Biochemist: The target is a RusA family crossover junction endodeoxyribonuclease from Mesotoga.

Target sequence: MSKKRVSFSIPVPPSENHCFFTSGHRRILTKEAKDFMMEAALKAKVASRNANWKIVNGRKVVLLLYFFFPSKRKKDTHNTLKVLMDSLEGILYEDDYWALPRIMDFDIDKDNPRLEIVAYLK

Starting minibinder sequence: DTSNLSVEELRAFLEALGEEVAANDKLFELEQKKYGKDVTRDDLAFGVMFAGDLSDDQDEFIAEVRKALGQ

The predicted pose of the binder on its target:
């Protein structure tokens, strides 16, 4: 039997150094990060509804991640994971403890930079 | 201002704020234009609550949303 899965595309997440700035002793989300998180959450929510995805407590969720960057400049795919994982919490999984992100590949697509995500229950 | 709210009180506030945004036709149409016509009002309400819940500066987030509502 095929297992439930959901696929969707979102913008490339901003790197961690573009997600926060420091004010005093606090880290504050940038506008770029807030905008990304809103879009990622909405696209994940729509995709979840269309695929009839339900959060299953106690089950691991694999996230297959395919990055398409706008240029060949050095990028750190790992440095985008925190904001991405936070954006999907409560939509694909209850808590990021259950989430298993796997960076599968990266490529260049100047015309359509994006992150493609496939989620399934392990 | 939100520093005096419990976790449950803040969540309820953010849910109500999200519902207020979702009821605003102008904001809803802008969101559909940005994110696609499959976005419903319930999705928008969820998205506002979600973004607020994850914000480090929730007072600033709330102020920005209220400004967008014309408040």
């Amino acid at each position: 039997m095929s297992k439930k899965r959901v696929s969707f595309s979102i913008p490339v997440p901003p790197s961690e150094n573009h997600c926060f700035f420091t004010s005093g002793h606090r880290r504050i989300l940038t506008k770029e990060a807030k905008d990304f998180m809103m879009e990622a959450a909405l696209k994940a929510k729509v995709a979840s509804r269309n695929a009839n995805w339900k959060i299953v407590n106690g089950r691991k969720v694999v996230l297959l991640l395919y990055f398409f960057f706008p240029s060949k400049r050095k990028k750190d795919t790992h440095n985008t994971l925190k904001v991405l994982m936070d954006s999907l919490e409560g939509i694909l999984y209850e808590d990021d403890y259950w989430a298993l992100p796997r960076i599968m590949d990266f490529d260049i697509d100047k015309d359509n930079p994006r992150l493609e995500i496939v989620a399934y229950l392990k | 201002d939100t520093s005096n709210l419990s976790v449950e009180e803040l969540r309820a506030f953010l849910e109500a704020l999200g519902e207020e945004v979702a009821a605003n036709d102008k904001l809803f149409e802008l969101e559909q234009k940005k994110y696609g016509k499959d976005v419903t009002r319930d999705d928008l309400a969820f998205g506002v609550m979600f973004a607020g819940d994850l914000s480090d500066d929730q007072d600033e987030f709330i102020a920005e949303v209220r400004k967008a509502l014309g408040q």

Structural biologist: All structures and changes in binding here are computed predictions, unconfirmed by measurement.

Biochemist: Would Y to F at position 35 likely compromise the binder's hold on the target?

Structural biologist: Unlikely; the predicted hold stays about the same, so the starting design remains the baseline. Either ring rests against target E39 and L42 from helix 2, suggesting that the hydroxyl is dispensable. Binder D56 also picks up a contact with target I28, without evident benefit.

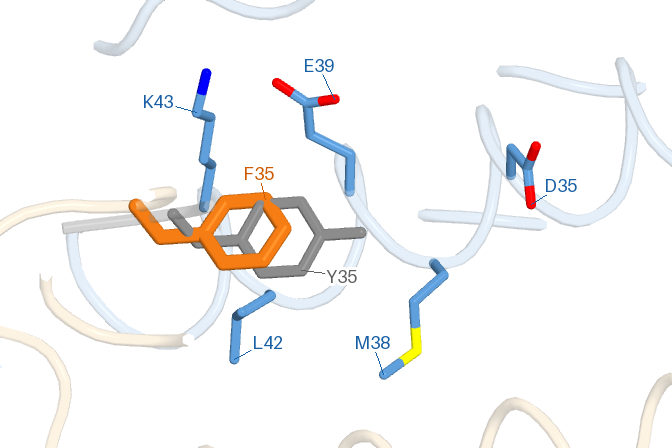
Y to F at position 35, with the old side chain gray, the new one orange, and target D35, M38, E39, L42 and K43 blue. The close-ups each come from a single predicted structure, whose polar contacts are dashed; some don't hold up in repeat predictions, and the text doesn't count them.

Biochemist: Is F to I at position 50 harmful or helpful?

Structural biologist: Harmful, according to the prediction. Binder F50, in helix 3, lies against target A41, S87 and I91. The variant cannot be placed reliably on the target, so I can only infer that the smaller, branched isoleucine fills that space poorly.

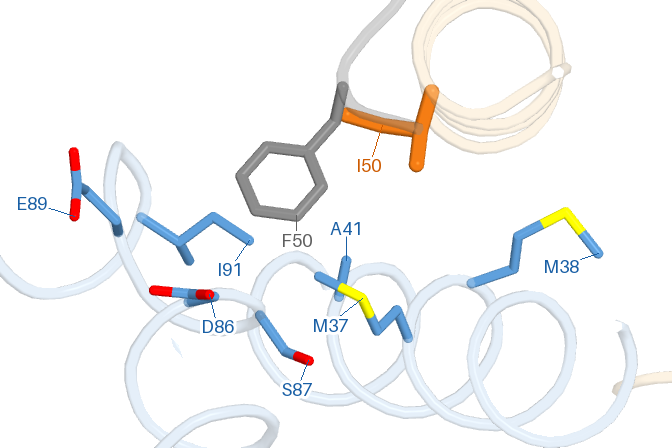
F to I at position 50, with target residues including A41, S87 and I91.

Biochemist: Do F to V at position 46 and L to F at position 54 together disrupt association with the target?

Structural biologist: Yes, association is predicted to suffer. In helix 3, binder F46 contacts target K45 and I91, while binder L54 contacts target M37 and D86. No dependable bound arrangement emerges for the variant. Valine may leave a gap, or phenylalanine may crowd its neighbours, but this trial cannot separate the two.

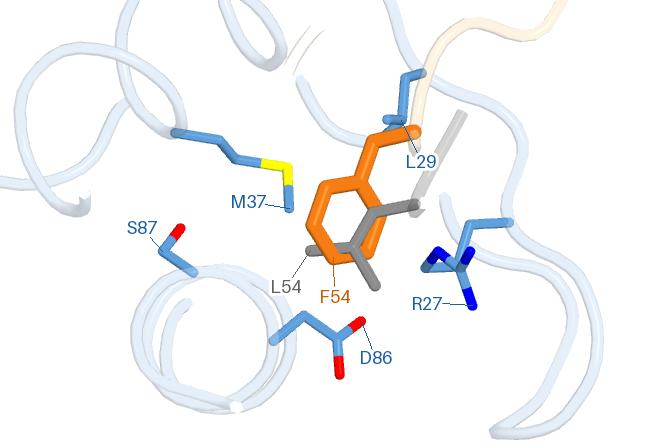
L to F at position 54, with target residues including M37 and D86.

Biochemist: Suppose E to F at position 31 is introduced. What happens to binding?

Structural biologist: It is predicted to improve greatly, and this becomes the baseline. The glutamate in helix 2 only grazes target M38 and L42, whereas phenylalanine settles against L42. A charged group is costly to shield from water, so the likely gain comes from covering a hydrophobic patch with a nonpolar ring instead.

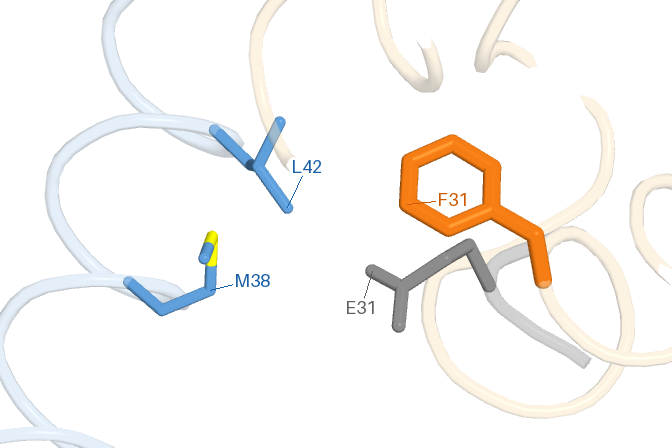
E to F at position 31, with target M38 and L42.

Biochemist: With F31 carried forward, would Q to P at position 58 compromise the binder's hold?

Structural biologist: Unlikely; the modelled hold hardly changes, and the baseline stands. Neither residue makes a lasting target contact from this site in helix 4. Proline often disturbs helices, but seems tolerated here.

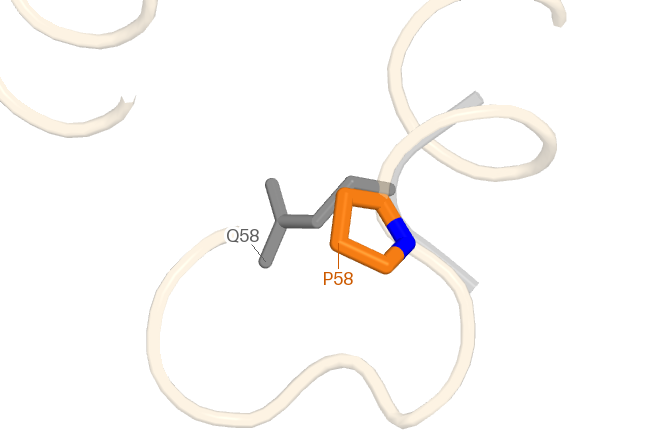
Q to P at position 58, with no target residue near enough to draw.

Biochemist: Is N to S at position 24 harmful or helpful?

Structural biologist: Neither, by the prediction, so the substitution is not kept. It exchanges small polar residues in a binder loop, and neither engages the target consistently.

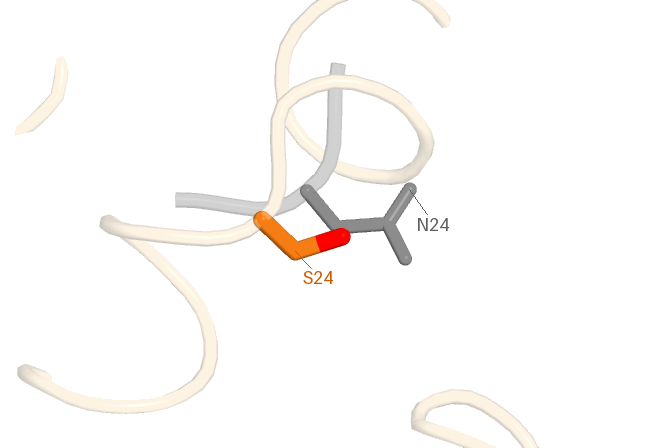
N to S at position 24, with no target residue within drawing range.

Biochemist: Do F to Y at position 46 and L to I at position 54 disrupt association?

Structural biologist: No, predicted association is essentially unaffected, and the baseline stays. In this baseline, binder F46 meets target A41, L42 and K45; tyrosine meets K45 and I91. At binder position 54, leucine and isoleucine both lie against target K34 and M37. Preserving an aromatic ring and a medium-sized aliphatic chain may be why the pair is tolerated.

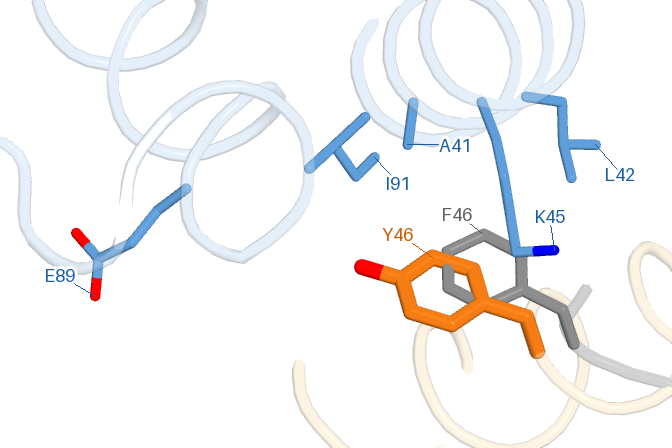
F to Y at position 46, with target A41, L42, K45, E89 and I91.

Biochemist: Suppose the binder takes D to S at position 43 and D to Y at position 56. What happens to binding?

Structural biologist: It is expected to weaken sharply. Binder D43, in helix 3, forms salt bridges with target K45 and R49, and binder D56, in a loop, pairs with target K34. The variant has no trustworthy placement. Removing negative charges that face these positive residues is a plausible cause, though each substitution's share is unknown.

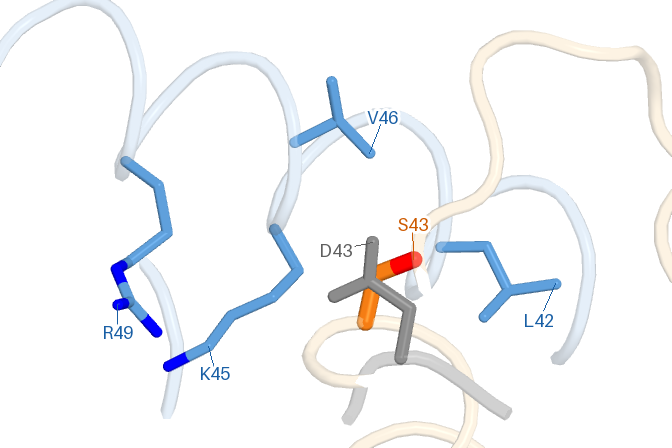
D to S at position 43, with target L42, K45, V46 and R49.

Biochemist: Would D to W at position 42 likely compromise the hold?

Structural biologist: Yes, severely, in the prediction. Binder D42, in helix 3, forms a salt bridge with target K45, while tryptophan finds no stable partner. Neighbouring binder D43 also loses its bridge to K45, so the bulky, uncharged ring may unsettle the local charge pairing beyond its own position.

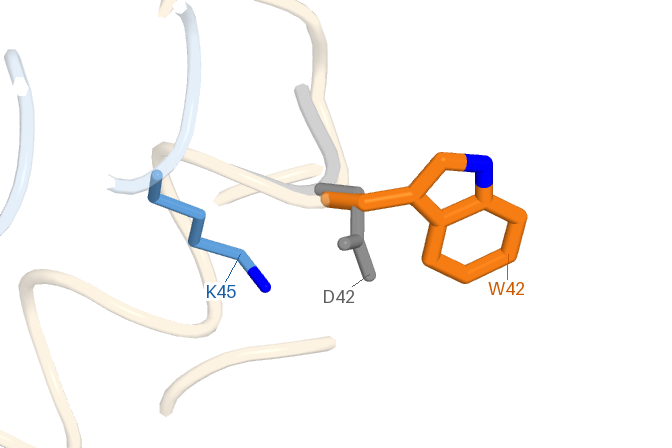
D to W at position 42, with target K45.

Biochemist: Is D to Y at position 43 harmful or helpful?

Structural biologist: Very harmful, the prediction indicates. Tyrosine cannot reproduce the aspartate's salt bridges with target K45 and R49, and no convincing complex emerges. As the only substitution in this trial, it points to the value of a compact, negative side chain here.

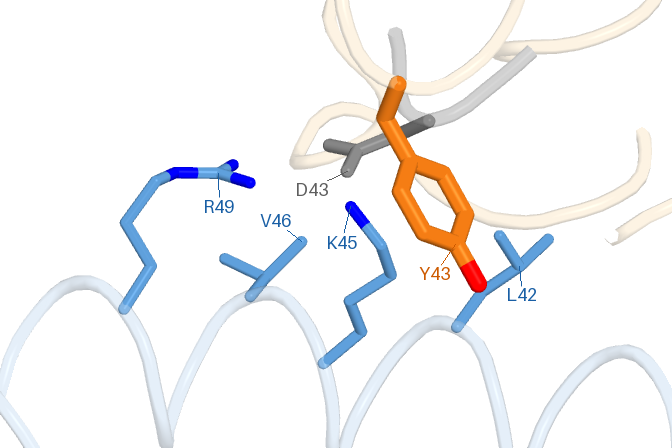
D to Y at position 43, with the variant laid onto the earlier design's pose beside target L42, K45, V46 and R49.

Biochemist: Does F to M at position 50 disrupt association?

Structural biologist: No, computed association is about the same, and the baseline keeps F50. Both side chains nestle against target M37, M38 and A41. Long, flexible methionine may follow this surface better than isoleucine, which branches near the backbone, although that earlier trial uses a different baseline.

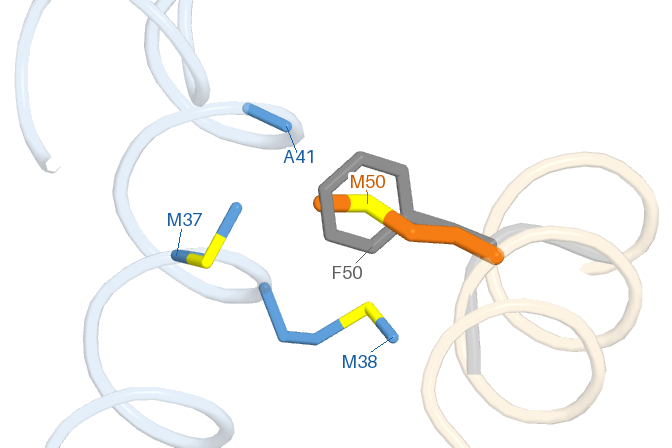
F to M at position 50, with target M37, M38 and A41.

Biochemist: Suppose A to G at position 51 comes with L to V at position 54. What happens to binding?

Structural biologist: It is predicted to weaken greatly. Binder A51, in helix 3, brushes target M38, while glycine has no persistent contact. The binder sits differently, with V54 against target L29 in place of leucine's partners, K34 and M37. Glycine could loosen the helix, and valine could be too short; either or both may be responsible.

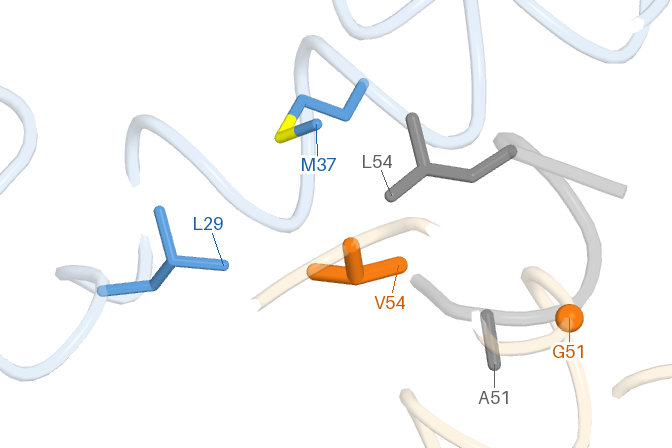
L to V at position 54 and A to G at position 51, with the old binder laid onto the new pose beside target L29 and M37.

Biochemist: Would D to M at position 42 with D to R at position 43 compromise the hold?

Structural biologist: Yes, the expected hold is far weaker. Both binder aspartates pair with target K45, and D43 also reaches target R49. The variant's position on the target is uncertain. It removes both negative charges and adds a positive one, so lost attraction and added repulsion are reasonable suspects.

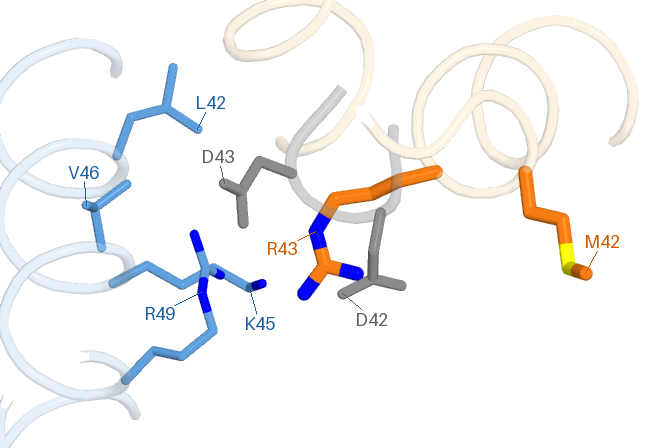
D to M at position 42 and D to R at position 43, with the variant laid onto the earlier design's pose beside target L42, K45, V46 and R49.

Biochemist: Is V to P at position 7, together with G to A at position 47, harmful or helpful?

Structural biologist: Helpful, as modelled, and both join F31 in the new baseline. Binder G47, in helix 3, scarcely reaches target M38, whereas alanine rests against it. The added methyl group may fill a small gap and steady the helix. Position 7, in helix 1, has no sustained target contact either way, but proline could affect the fold, so neither substitution can take sole credit.

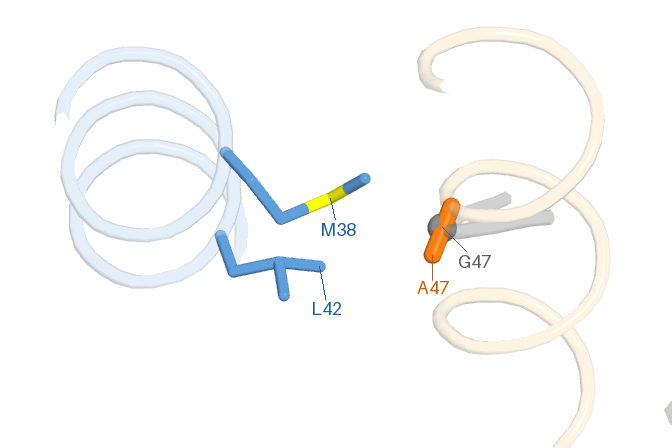
G to A at position 47, with target M38 and L42.

Biochemist: Does S to E at position 55 disrupt association?

Structural biologist: No, association is predicted to stay much the same, so the baseline keeps serine. This loop residue only skims target K34, while glutamate forms a salt bridge with it. The contacts alone don't explain the lack of gain; perhaps the attraction just repays the cost of displacing water and restraining flexible side chains.

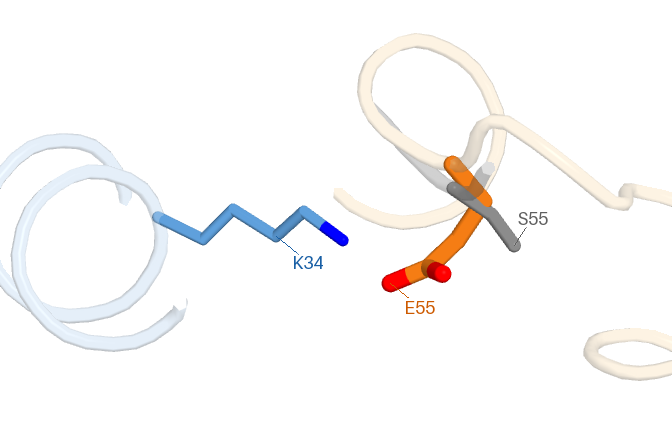
S to E at position 55, with target K34.

Biochemist: Suppose D to S at position 42 and L to R at position 54 are introduced. What happens to binding?

Structural biologist: Predicted binding falls steeply. In this baseline, binder D42 only lightly touches target K45, and binder L54 lies against target K34 and M37. Neither replacement holds a contact, and the binder shifts. Its F31 gains target M38, but its D43 loses the bridge to target K45, and its F46 leaves target A41 and L42. Arginine may suit the lysine and methionine surface poorly, though serine could contribute too.

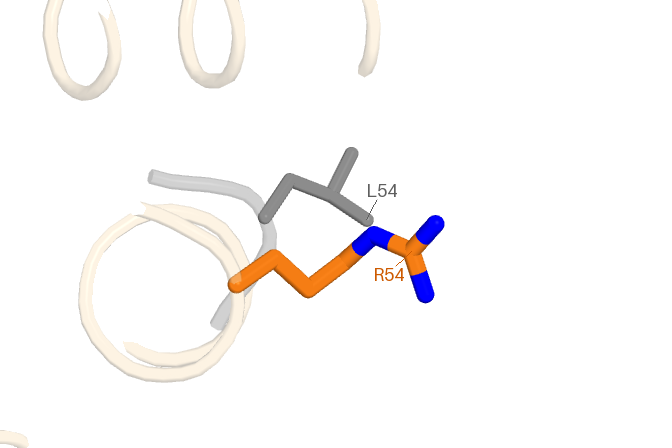
L to R at position 54, with the old binder laid onto the new pose and no target residue close enough to draw.

Biochemist: Would D to L at position 43 likely compromise the hold?

Structural biologist: Yes, the computed hold is much weaker. Leucine fits against target L42, K45 and V46, but gives up the salt bridges to K45 and R49. The backbone hydrogen bond between binder D38 and target R49 also disappears. Binder D42 now pairs with R49, yet that and the new packing apparently cannot replace aspartate at position 43.

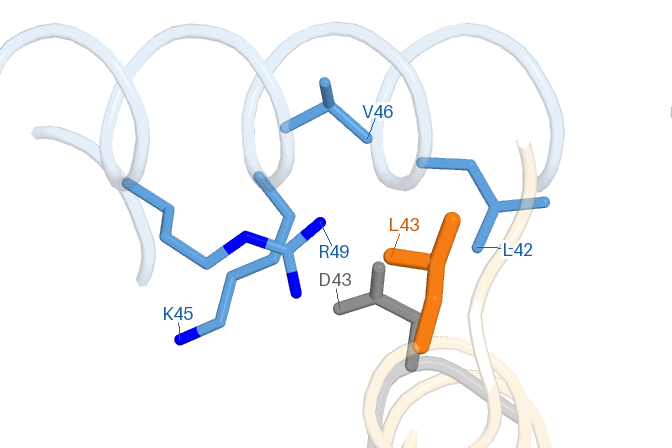
D to L at position 43, with target L42, K45, V46 and R49.

Biochemist: Is M to R at position 49 of the binder harmful or helpful?

Structural biologist: Neither, by the prediction, and the baseline is unchanged. Although this site is in helix 3, neither side chain stays in contact with the target, which probably explains why the added charge is tolerated.

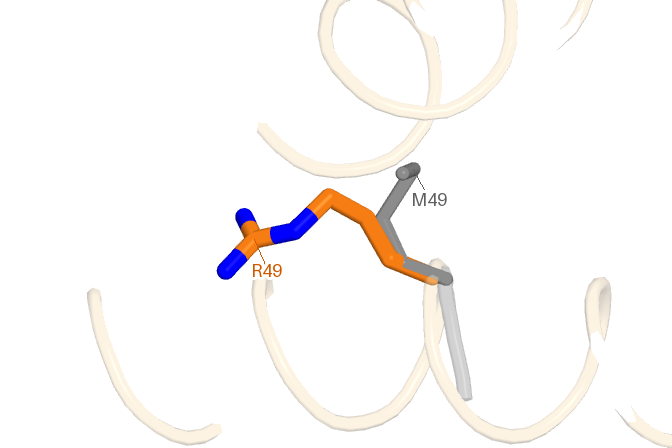
M to R at binder position 49, with no target residue near enough to show.

Biochemist: Which design is best overall?

Structural biologist: The one combining E to F at position 31, V to P at position 7 and G to A at position 47. It is predicted to bind far better than the start, and its interface is modelled with confidence.

Final sequence: DTSNLSPEELRAFLEALGEEVAANDKLFELFQKKYGKDVTRDDLAFAVMFAGDLSDDQDEFIAEVRKALGQ

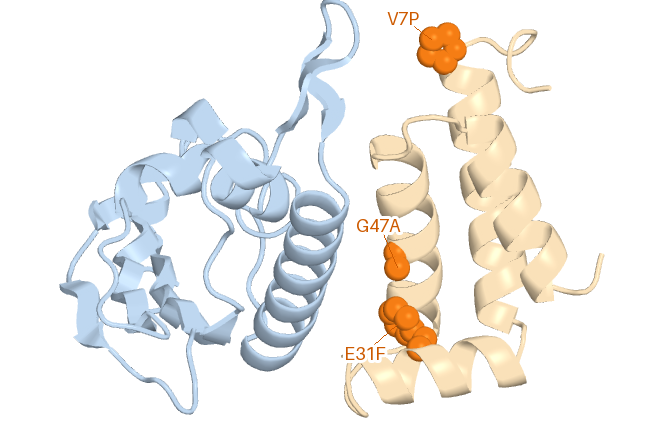
The whole final complex, with the target pale blue, the binder pale orange, and the changed side chains P7, F31 and A47 as orange spheres.

Biochemist: What does this target want from a binder?

Structural biologist: The predictions favor nonpolar cover for the target's helical surface around M37, M38, A41 and L42, flanked by negative charges. In binder helix 2, that means phenylalanine at position 31 and an aromatic ring at 35, both against target L42. In helix 3, they favor an aromatic at 46, phenylalanine or methionine at 50, and leucine at 54, or perhaps isoleucine. Alanine at 47 adds contact with target M38, though its benefit is seen only alongside binder P7.

Among the charges, the clearest preference is for binder D43 facing target K45 and R49; every variant replacing it fares far worse. Binder D42 also looks worth keeping, as do the loop contacts from binder D38 to target R49 and from binder D56 to target K34.

The predictions disfavor tryptophan at binder position 42, loss of the acid at 43 and isoleucine at 50. Paired substitutions also cast doubt on valine at 46, glycine at 51, and phenylalanine, valine or arginine at 54. An extra salt bridge from position 55, or a lone substitution away from the contact surface, brings little predicted change.